Antibody variants against PilT from Endozoicomonas montiporae

The binder covers a patch of the twitching motility protein PilT made of a helix near the N-terminus and the strands and loops beside it. Along the helix, lysines, a glutamine and an aspartate surround nonpolar side chains, while the neighbouring stretch offers an isoleucine, a histidine and exposed glycine backbone. All structures and outcomes here are computational predictions, not experimental measurements.

The target, which may be one domain of the full protein: MNIDKILQLLADKKGSECFFTVGIPPNLKIGKSIHNVGSTVLTSEQANQSIRAFMGEERFEQFAKNKECNYGYNLKDVGRFRISAFFQKSEPGMVIL

The starting antibody Fv: VH: EVQLVQSGAEVKKPGASVKVSCKASGYTVEDYLVYWVRQAPGQGLEWIGEIFHAVDYINFNEKFKSRATLTVDTSTSTAYLELSSLRSEDTAVYYCARDGKKSYWGQGTLVTVSS VL: DIQMTQSPSSLSASVGDRVTITCKASQNVNNNVAWFQQKPGKAPKGLIRSASTLESGVPSRFSGSGSGTDFTLTISSLQPEDFATYYCQQIYTFTTTFGQGTKVEIK

Predicted starting complex, target first:
Amino acid sequence: MNIDKILQLLADKKGSECFFTVGIPPNLKIGKSIHNVGSTVLTSEQANQSIRAFMGEERFEQFAKNKECNYGYNLKDVGRFRISAFFQKSEPGMVIL
Amino acid sequence: EVQLVQSGAEVKKPGASVKVSCKASGYTVEDYLVYWVRQAPGQGLEWIGEIFHAVDYINFNEKFKSRATLTVDTSTSTAYLELSSLRSEDTAVYYCARDGKKSYWGQGTLVTVSS
Amino acid sequence: DIQMTQSPSSLSASVGDRVTITCKASQNVNNNVAWFQQKPGKAPKGLIRSASTLESGVPSRFSGSGSGTDFTLTISSLQPEDFATYYCQQIYTFTTTFGQGTKVEIK
Repeated sequence: MNIDKILQLLADKKGSECFFTVGIPPNLKIGKSIHNVGSTVLTSEQANQSIRAFMGEERFEQFAKNKECNYGYNLKDVGRFRISAFFQKSEPGMVIL
Repeated sequence: EVQLVQSGAEVKKPGASVKVSCKASGYTVEDYLVYWVRQAPGQGLEWIGEIFHAVDYINFNEKFKSRATLTVDTSTSTAYLELSSLRSEDTAVYYCARDGKKSYWGQGTLVTVSS
Repeated sequence: DIQMTQSPSSLSASVGDRVTITCKASQNVNNNVAWFQQKPGKAPKGLIRSASTLESGVPSRFSGSGSGTDFTLTISSLQPEDFATYYCQQIYTFTTTFGQGTKVEIK
């Protein structure tokens, strides 16, 4: 799952939030509406792999230890985002603003 | 230089299908949101739908959802709109477009539906 | 769906005139409004994005303003090449919509 491309879509649609959690497809908030990105429900394996690839190995290790992580992310030529990562029912997730 | 070049004009009978192509050059079409708009003779702009192929995102104007298909061929950097069960009111110029810091539009494809 | 209603539907003006076109959204769209120019037989051309941001290459006589539900496109001194139809567009929701257009004609 390429989270950078989902953030590009978020920016293109002028959306406010992206939700990336196990058990549902990634989804975007645009205005007051929420819409799925694709139809693929995220598995535990997919979420872990995608978040690890997105954060990088070092940050993910700290995230897994602390069970939370907040940082700023600059995607070149797209925009700046705030990452809030968490664990819910022992599964990783992210809300990106 | 970013360009969108569309296929040529089409004449169709009611009940047929049409497939309009939109070839992107100067960028990779699957990595950006591409949307489709039509304009009936003497009328305004009507949004049909949009596709962001890299993230498997497709959304339609409800009016077209049952008859329209949006696809991308990544090997040729070409987006497609297919519209089935054509009616005379589908006669229009069809445009593809990419938005962003600057908007880019194809030159338009006239589709004429007549018996 | 969010309706975008333009006013006027058409207007006649002379070169040098100040022209104002309005667009009203049926609900709040923040600043997520774009403006387009279209000449007969041509594809639309982007003018303004995010209500007030001029696209690259667009003359400074074009300006946009507004937020929420009420938006305005202004041409400060109309030029011969500005006779065209103008459309507003909202992109606030997943289903984008256009205004019905405003035709600017030679008086």

H: and L: mark the binder's heavy and light chains, and residues without a prefix belong to the target. Numbering runs sequentially along each chain and follows no antibody scheme. Each variant is built on, and compared with, the template, meaning the best design at that point.

In the starting model, the heavy chain covers the helix. H:D31 forms a salt bridge with K5, H:E50 forms one with K13, and H:L33, H:F52 and H:Y57 gather around L9. The light chain meets K14 and the stretch from I30 to H35.

The first variant, H:L33G/H:N59S/L:F94M, is expected to be a weaker binder. H:L33 in CDR-H1 rests against L9, and glycine, having no side chain, gives up that contact. Serine at H:59 loses the asparagine's faint touch on H35. Methionine at L:94 in CDR-L3 keeps the phenylalanine's contacts with I30 and H35 but misses S33. Thinner packing is a plausible cause, though no single change can be blamed.

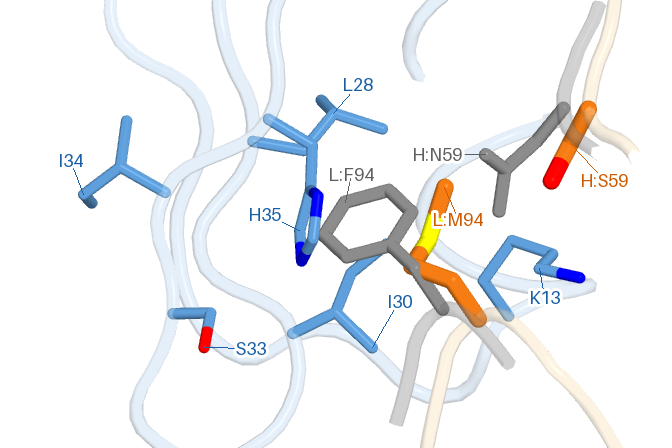
L:F94M and H:N59S near target I30, S33 and H35, with old side chains in gray, new ones in orange and target residues in blue. Each close-up shows one of several predicted models, with close polar atoms joined by dashes; the discussion ignores those that don't recur across predictions.

H:L33D is predicted to bind much more weakly. Where leucine gives L9 a nonpolar partner, aspartate brings a short, charged side chain, and the model no longer places the antibody reliably. The likely cost is burying a carboxylate against L9, with possible repulsion from D12 nearby.

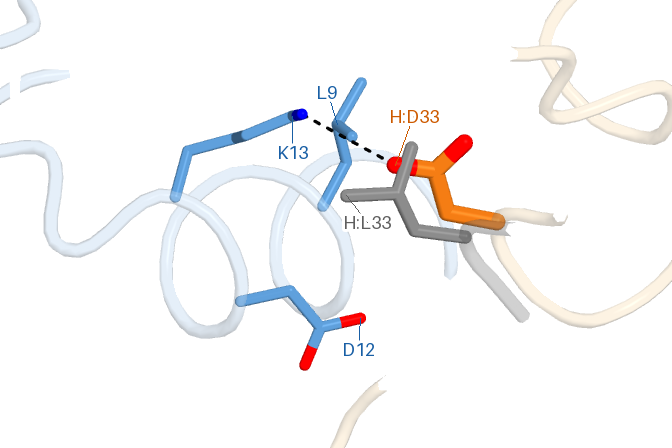
H:L33D beside target L9, D12 and K13.

H:D31L is expected to reduce affinity. Leucine at this CDR-H1 position still lies against K5 and keeps the backbone hydrogen bond to Q8, but it cannot form the salt bridge. A backbone hydrogen bond appears between L:Y92 and G31 without making up the loss. The aspartate's charge therefore seems to matter beyond the space it fills.

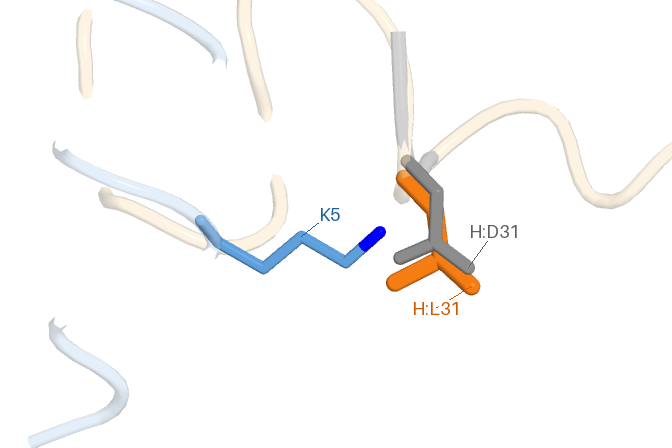
H:D31L beside target K5.

The combination H:F52L/L:N32E/L:Y92F is predicted to be very harmful. In the template, H:F52 in CDR-H2 covers Q8 and L9, L:N32 in CDR-L1 meets K14, and L:Y92 in CDR-L3 lies against G31. The variant has no dependable binding arrangement, so its contacts cannot be read. Losing the ring over the helix may contribute, but the light-chain changes cannot be excluded.

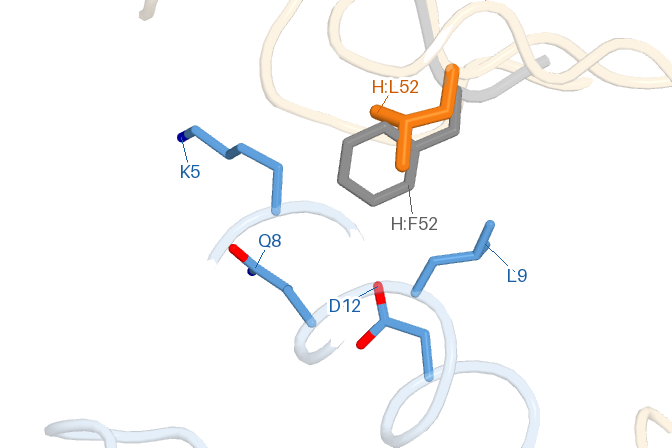
H:F52L near target K5, Q8, L9 and D12.

With H:L33F/H:E50D/H:F52I, the antibody is expected to be a far weaker binder, and its position on the target is again uncertain. All three original residues face the helix, H:L33 at L9, H:E50 at K13 and H:F52 at Q8 and L9. Aspartate keeps the charge at H:50 but may be too short for the salt bridge, while the other changes reshape the cover over L9. Their shares cannot be separated.

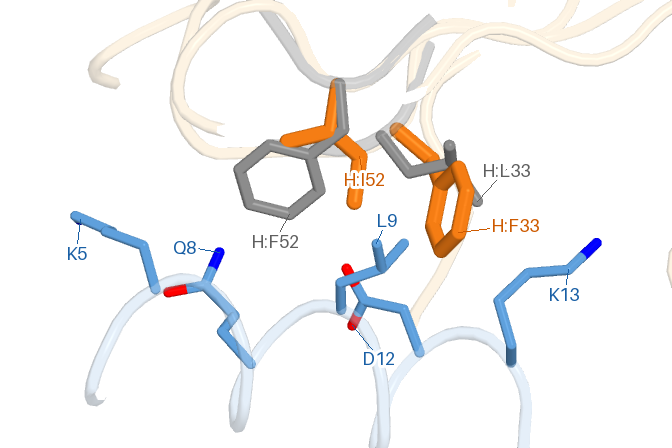
H:L33F and H:F52I, laid onto the earlier design's pose, near target Q8, L9, D12 and K13.

H:Y57V is expected to reduce affinity sharply. This CDR-H2 tyrosine spans L9 on the helix and H35 on the strand, and with valine the model finds no convincing complex. Valine is nonpolar but short and branched, which suggests that the position needs the reach and flat face of a ring.

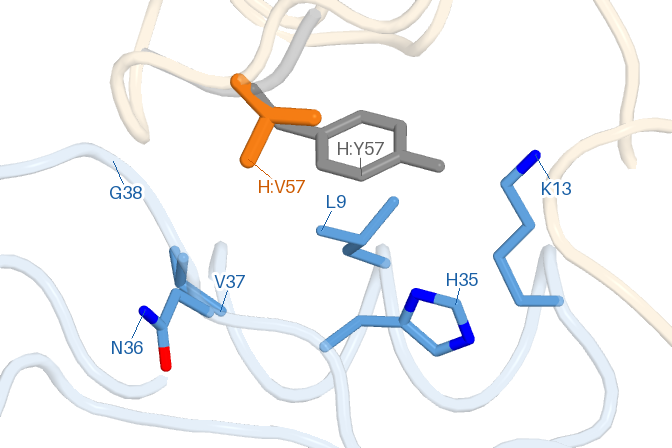
H:Y57V near target L9, H35 and V37.

L:N32S is predicted to be harmless, with no clear gain either. Serine contacts K14 just as asparagine does, so the amide appears to contribute nothing special here. The template stays as it is.

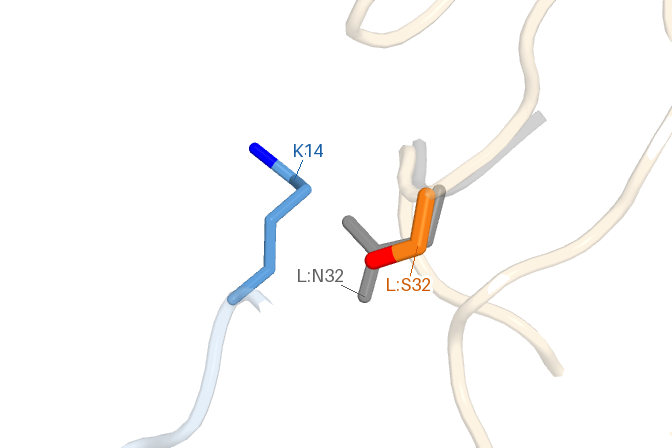
L:N32S beside target K14.

H:L33Y/H:D56N/L:F94L is predicted to bind more weakly. Tyrosine at H:33 keeps L9, reaches K13 and hydrogen bonds to D12. Asparagine at H:56 retains the backbone hydrogen bond to G38 but not the packing there, and leucine at L:94 trades S33 for K13 while keeping I30 and H35. Elsewhere, H:A54 gains K5 and H:Y57 gains K13, but H:D31 loses its packing with K5 and its hydrogen bond to Q8, and H:F52 leaves Q8. The heavy chain seems to shift along the helix, gaining new contacts at the expense of more useful ones.

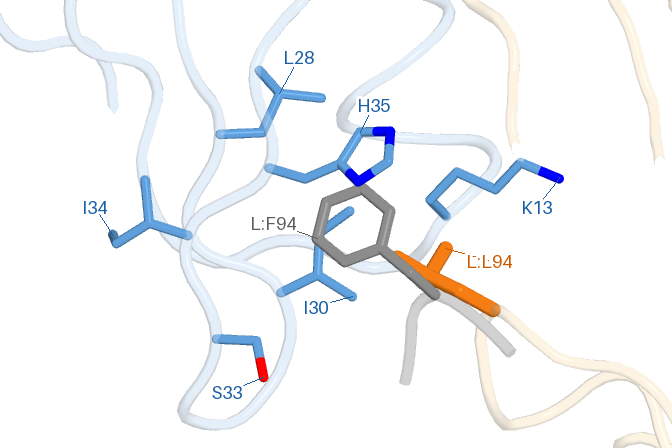
L:F94L near target K13, I30, S33 and H35.

H:D56E is expected to leave affinity about the same and is not carried forward. Glutamate gives up the aspartate's packing against G38, but the hydrogen bond between the two backbones persists. That bond needs no particular side chain, which may explain the tolerance at this CDR-H2 position.

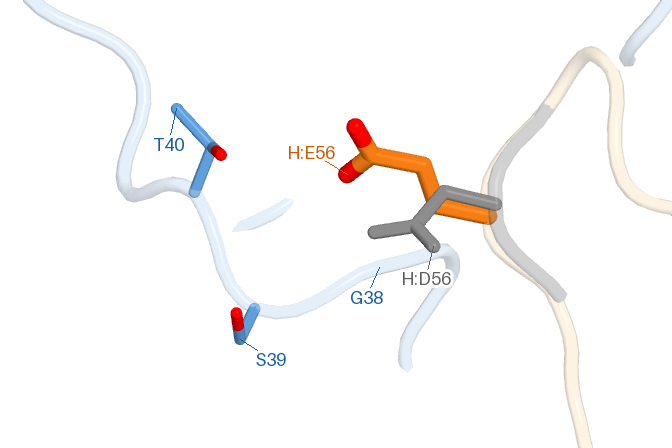
H:D56E near target G38, S39 and T40.

L:T96V is expected to enhance affinity and becomes the template. The CDR-L3 threonine has no lasting contact with the target, whereas valine just grazes K13. Replacing a hydroxyl with a methyl group keeps the shape and may better suit the hydrocarbon part of the lysine, although so faint a contact is only a partial explanation.

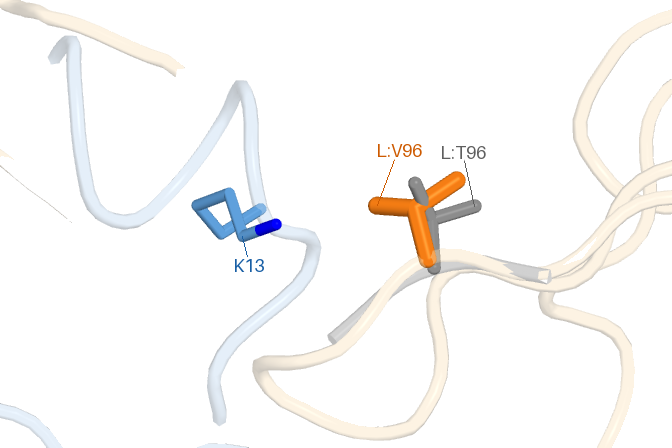
L:T96V beside target K13.

On this template, H:Y57K is predicted to be very harmful. The tyrosine lies against L9, and with lysine the antibody has no well-defined placement. Lysine has length but no ring, and it brings positive charge close to K13. Together with the valine result, this suggests that neither length nor nonpolar character alone replaces the tyrosine.

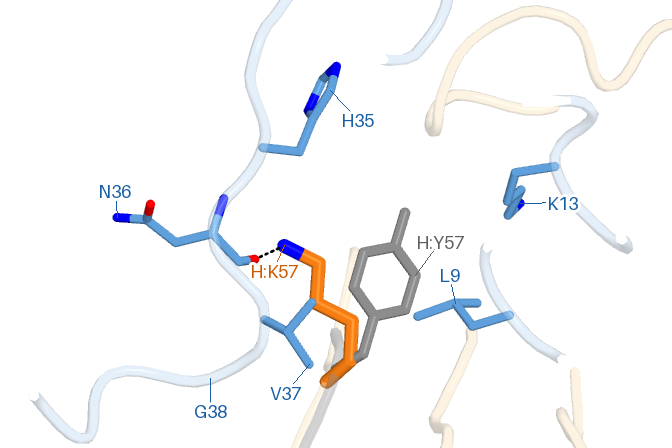
H:Y57K near target L9, K13 and H35.

L:F94Y is predicted to bind more tightly and joins L:T96V in the template. Tyrosine keeps the ring against I30 and H35, while the contact with S33 drops out, as does that of H:L33 with L9. The added hydroxyl may suit this partly polar surface, but no new hydrogen bond appears, and the contacts do not account for the gain.

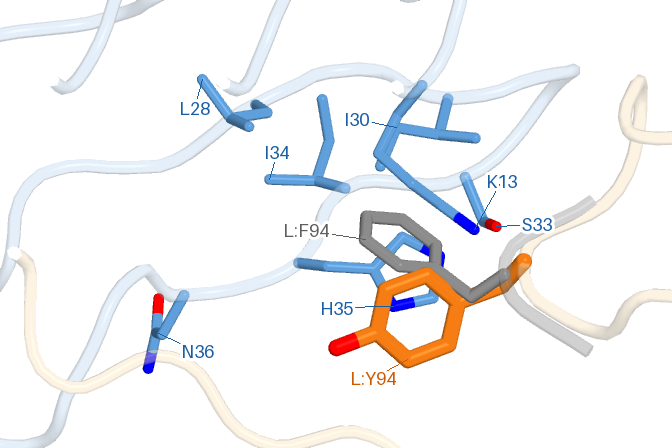
L:F94Y near target I30, S33 and H35.

L:N32Y is expected to have little effect on affinity, so asparagine stays. Tyrosine also lies against K14, while a hydrogen bond that L:S50 in CDR-L2 makes to that lysine in the template is lost. With both serine and tyrosine tolerated, L:32 appears permissive about size, perhaps because the flexible lysine adjusts.

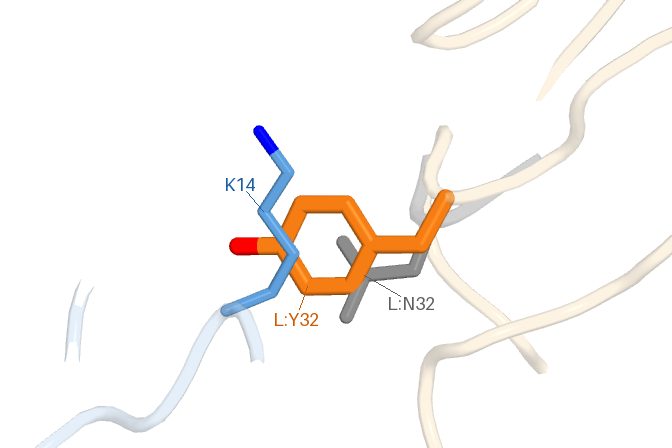
L:N32Y beside target K14.

H:F52Y/L:I91W/L:Y94E is expected to be a much weaker binder. In the template, H:F52 covers K5, Q8 and L9, whereas tyrosine packs only with L9 and hydrogen bonds to the K5 backbone. Tryptophan at L:91 in CDR-L3 adds K13 to the isoleucine's contact with K14. Glutamate at L:94 keeps H35 and hydrogen bonds to S33 but abandons I30. H:Y57 regains H35 and L:N31 bonds to K14, yet H:D31 loses its packing with K5, and both H:D31 and H:Y32 lose their hold on Q8. The new polar contacts apparently fail to repay the losses on the helix and at I30, though no change is tested alone.

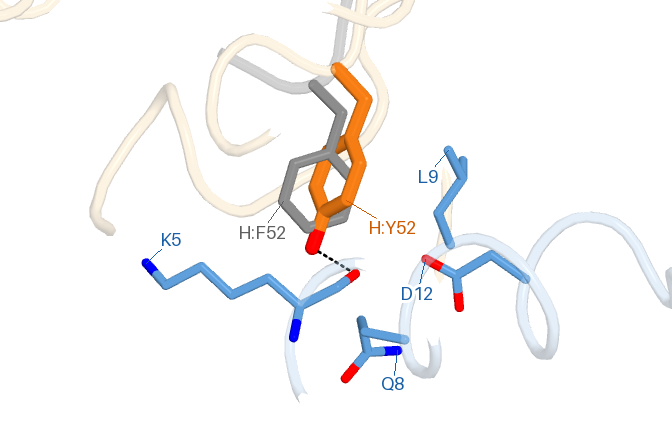
H:F52Y near target K5, Q8, L9 and D12.

H:T28K/H:G100S/L:T93S is predicted to be helpful, and all three changes are kept. Neither threonine nor lysine at H:28 in CDR-H1 holds a contact with the target. Serine at H:100 in CDR-H3 brushes D12, which glycine does not, and serine at L:93 in CDR-L3 keeps the threonine's marginal contact with I30. H:L33 also returns to L9. A subtle adjustment of the loops is possible, but the gain cannot be assigned to any one change.

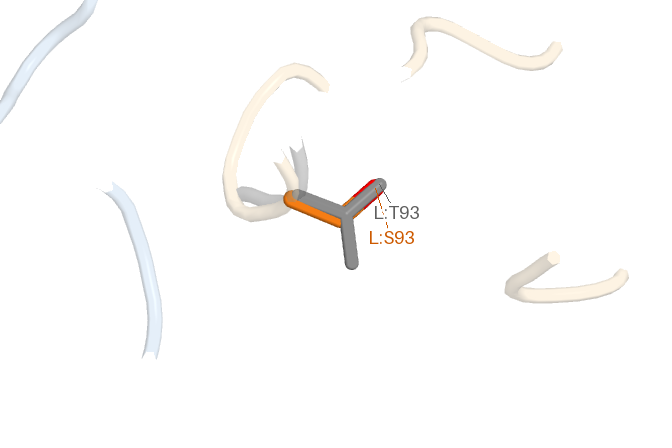
L:T93S, with no target residue close enough to be drawn.

The best design overall carries H:T28K/H:G100S/L:T93S/L:F94Y/L:T96V. It is predicted to bind much more tightly than the starting antibody, and its interface is modelled with confidence.

Its sequence: VH: EVQLVQSGAEVKKPGASVKVSCKASGYKVEDYLVYWVRQAPGQGLEWIGEIFHAVDYINFNEKFKSRATLTVDTSTSTAYLELSSLRSEDTAVYYCARDSKKSYWGQGTLVTVSS VL: DIQMTQSPSSLSASVGDRVTITCKASQNVNNNVAWFQQKPGKAPKGLIRSASTLESGVPSRFSGSGSGTDFTLTISSLQPEDFATYYCQQIYSYTVTFGQGTKVEIK

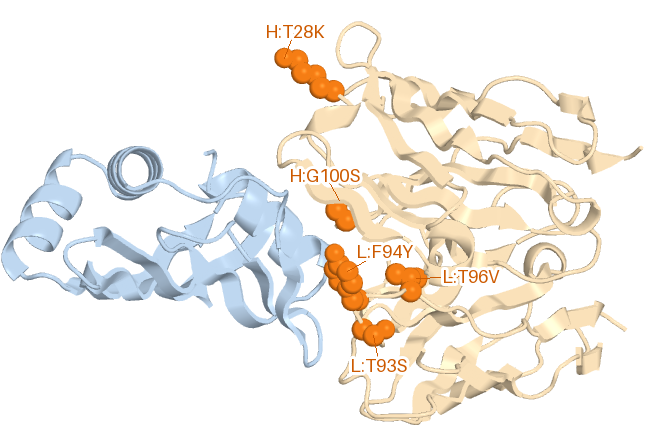
The final complex, with the target in pale blue, the binder in pale orange and the side chains that differ from the start as orange spheres.

For this target, the predictions favor a nonpolar cover over L9, flanked by acidic partners for the lysines. That means leucine at H:33, tyrosine at H:57, aspartate at H:31 facing K5 and glutamate at H:50 facing K13. H:F52 is also worth keeping, although it and H:E50 are only changed in combinations. H:V55 adds nonpolar contact with K5, I6 and V37, and the backbones of H:56 and L:92 pair with G38 and G31. On the light chain, the predictions favor tyrosine at L:94 against I30 and H35, and valine at L:96 near K13. L:I91, L:S50 and L:N32 surround K14, with L:32 accepting small or large uncharged side chains.

The predictions argue against an acid at H:33, valine or lysine in place of the ring at H:57, and removal of the charge at H:31. They also discourage sets of larger side chains that add contacts while loosening the hold on K5 and Q8. The predicted gains come from modest changes around the heavy chain's main contacts with the helix, with those residues left in place.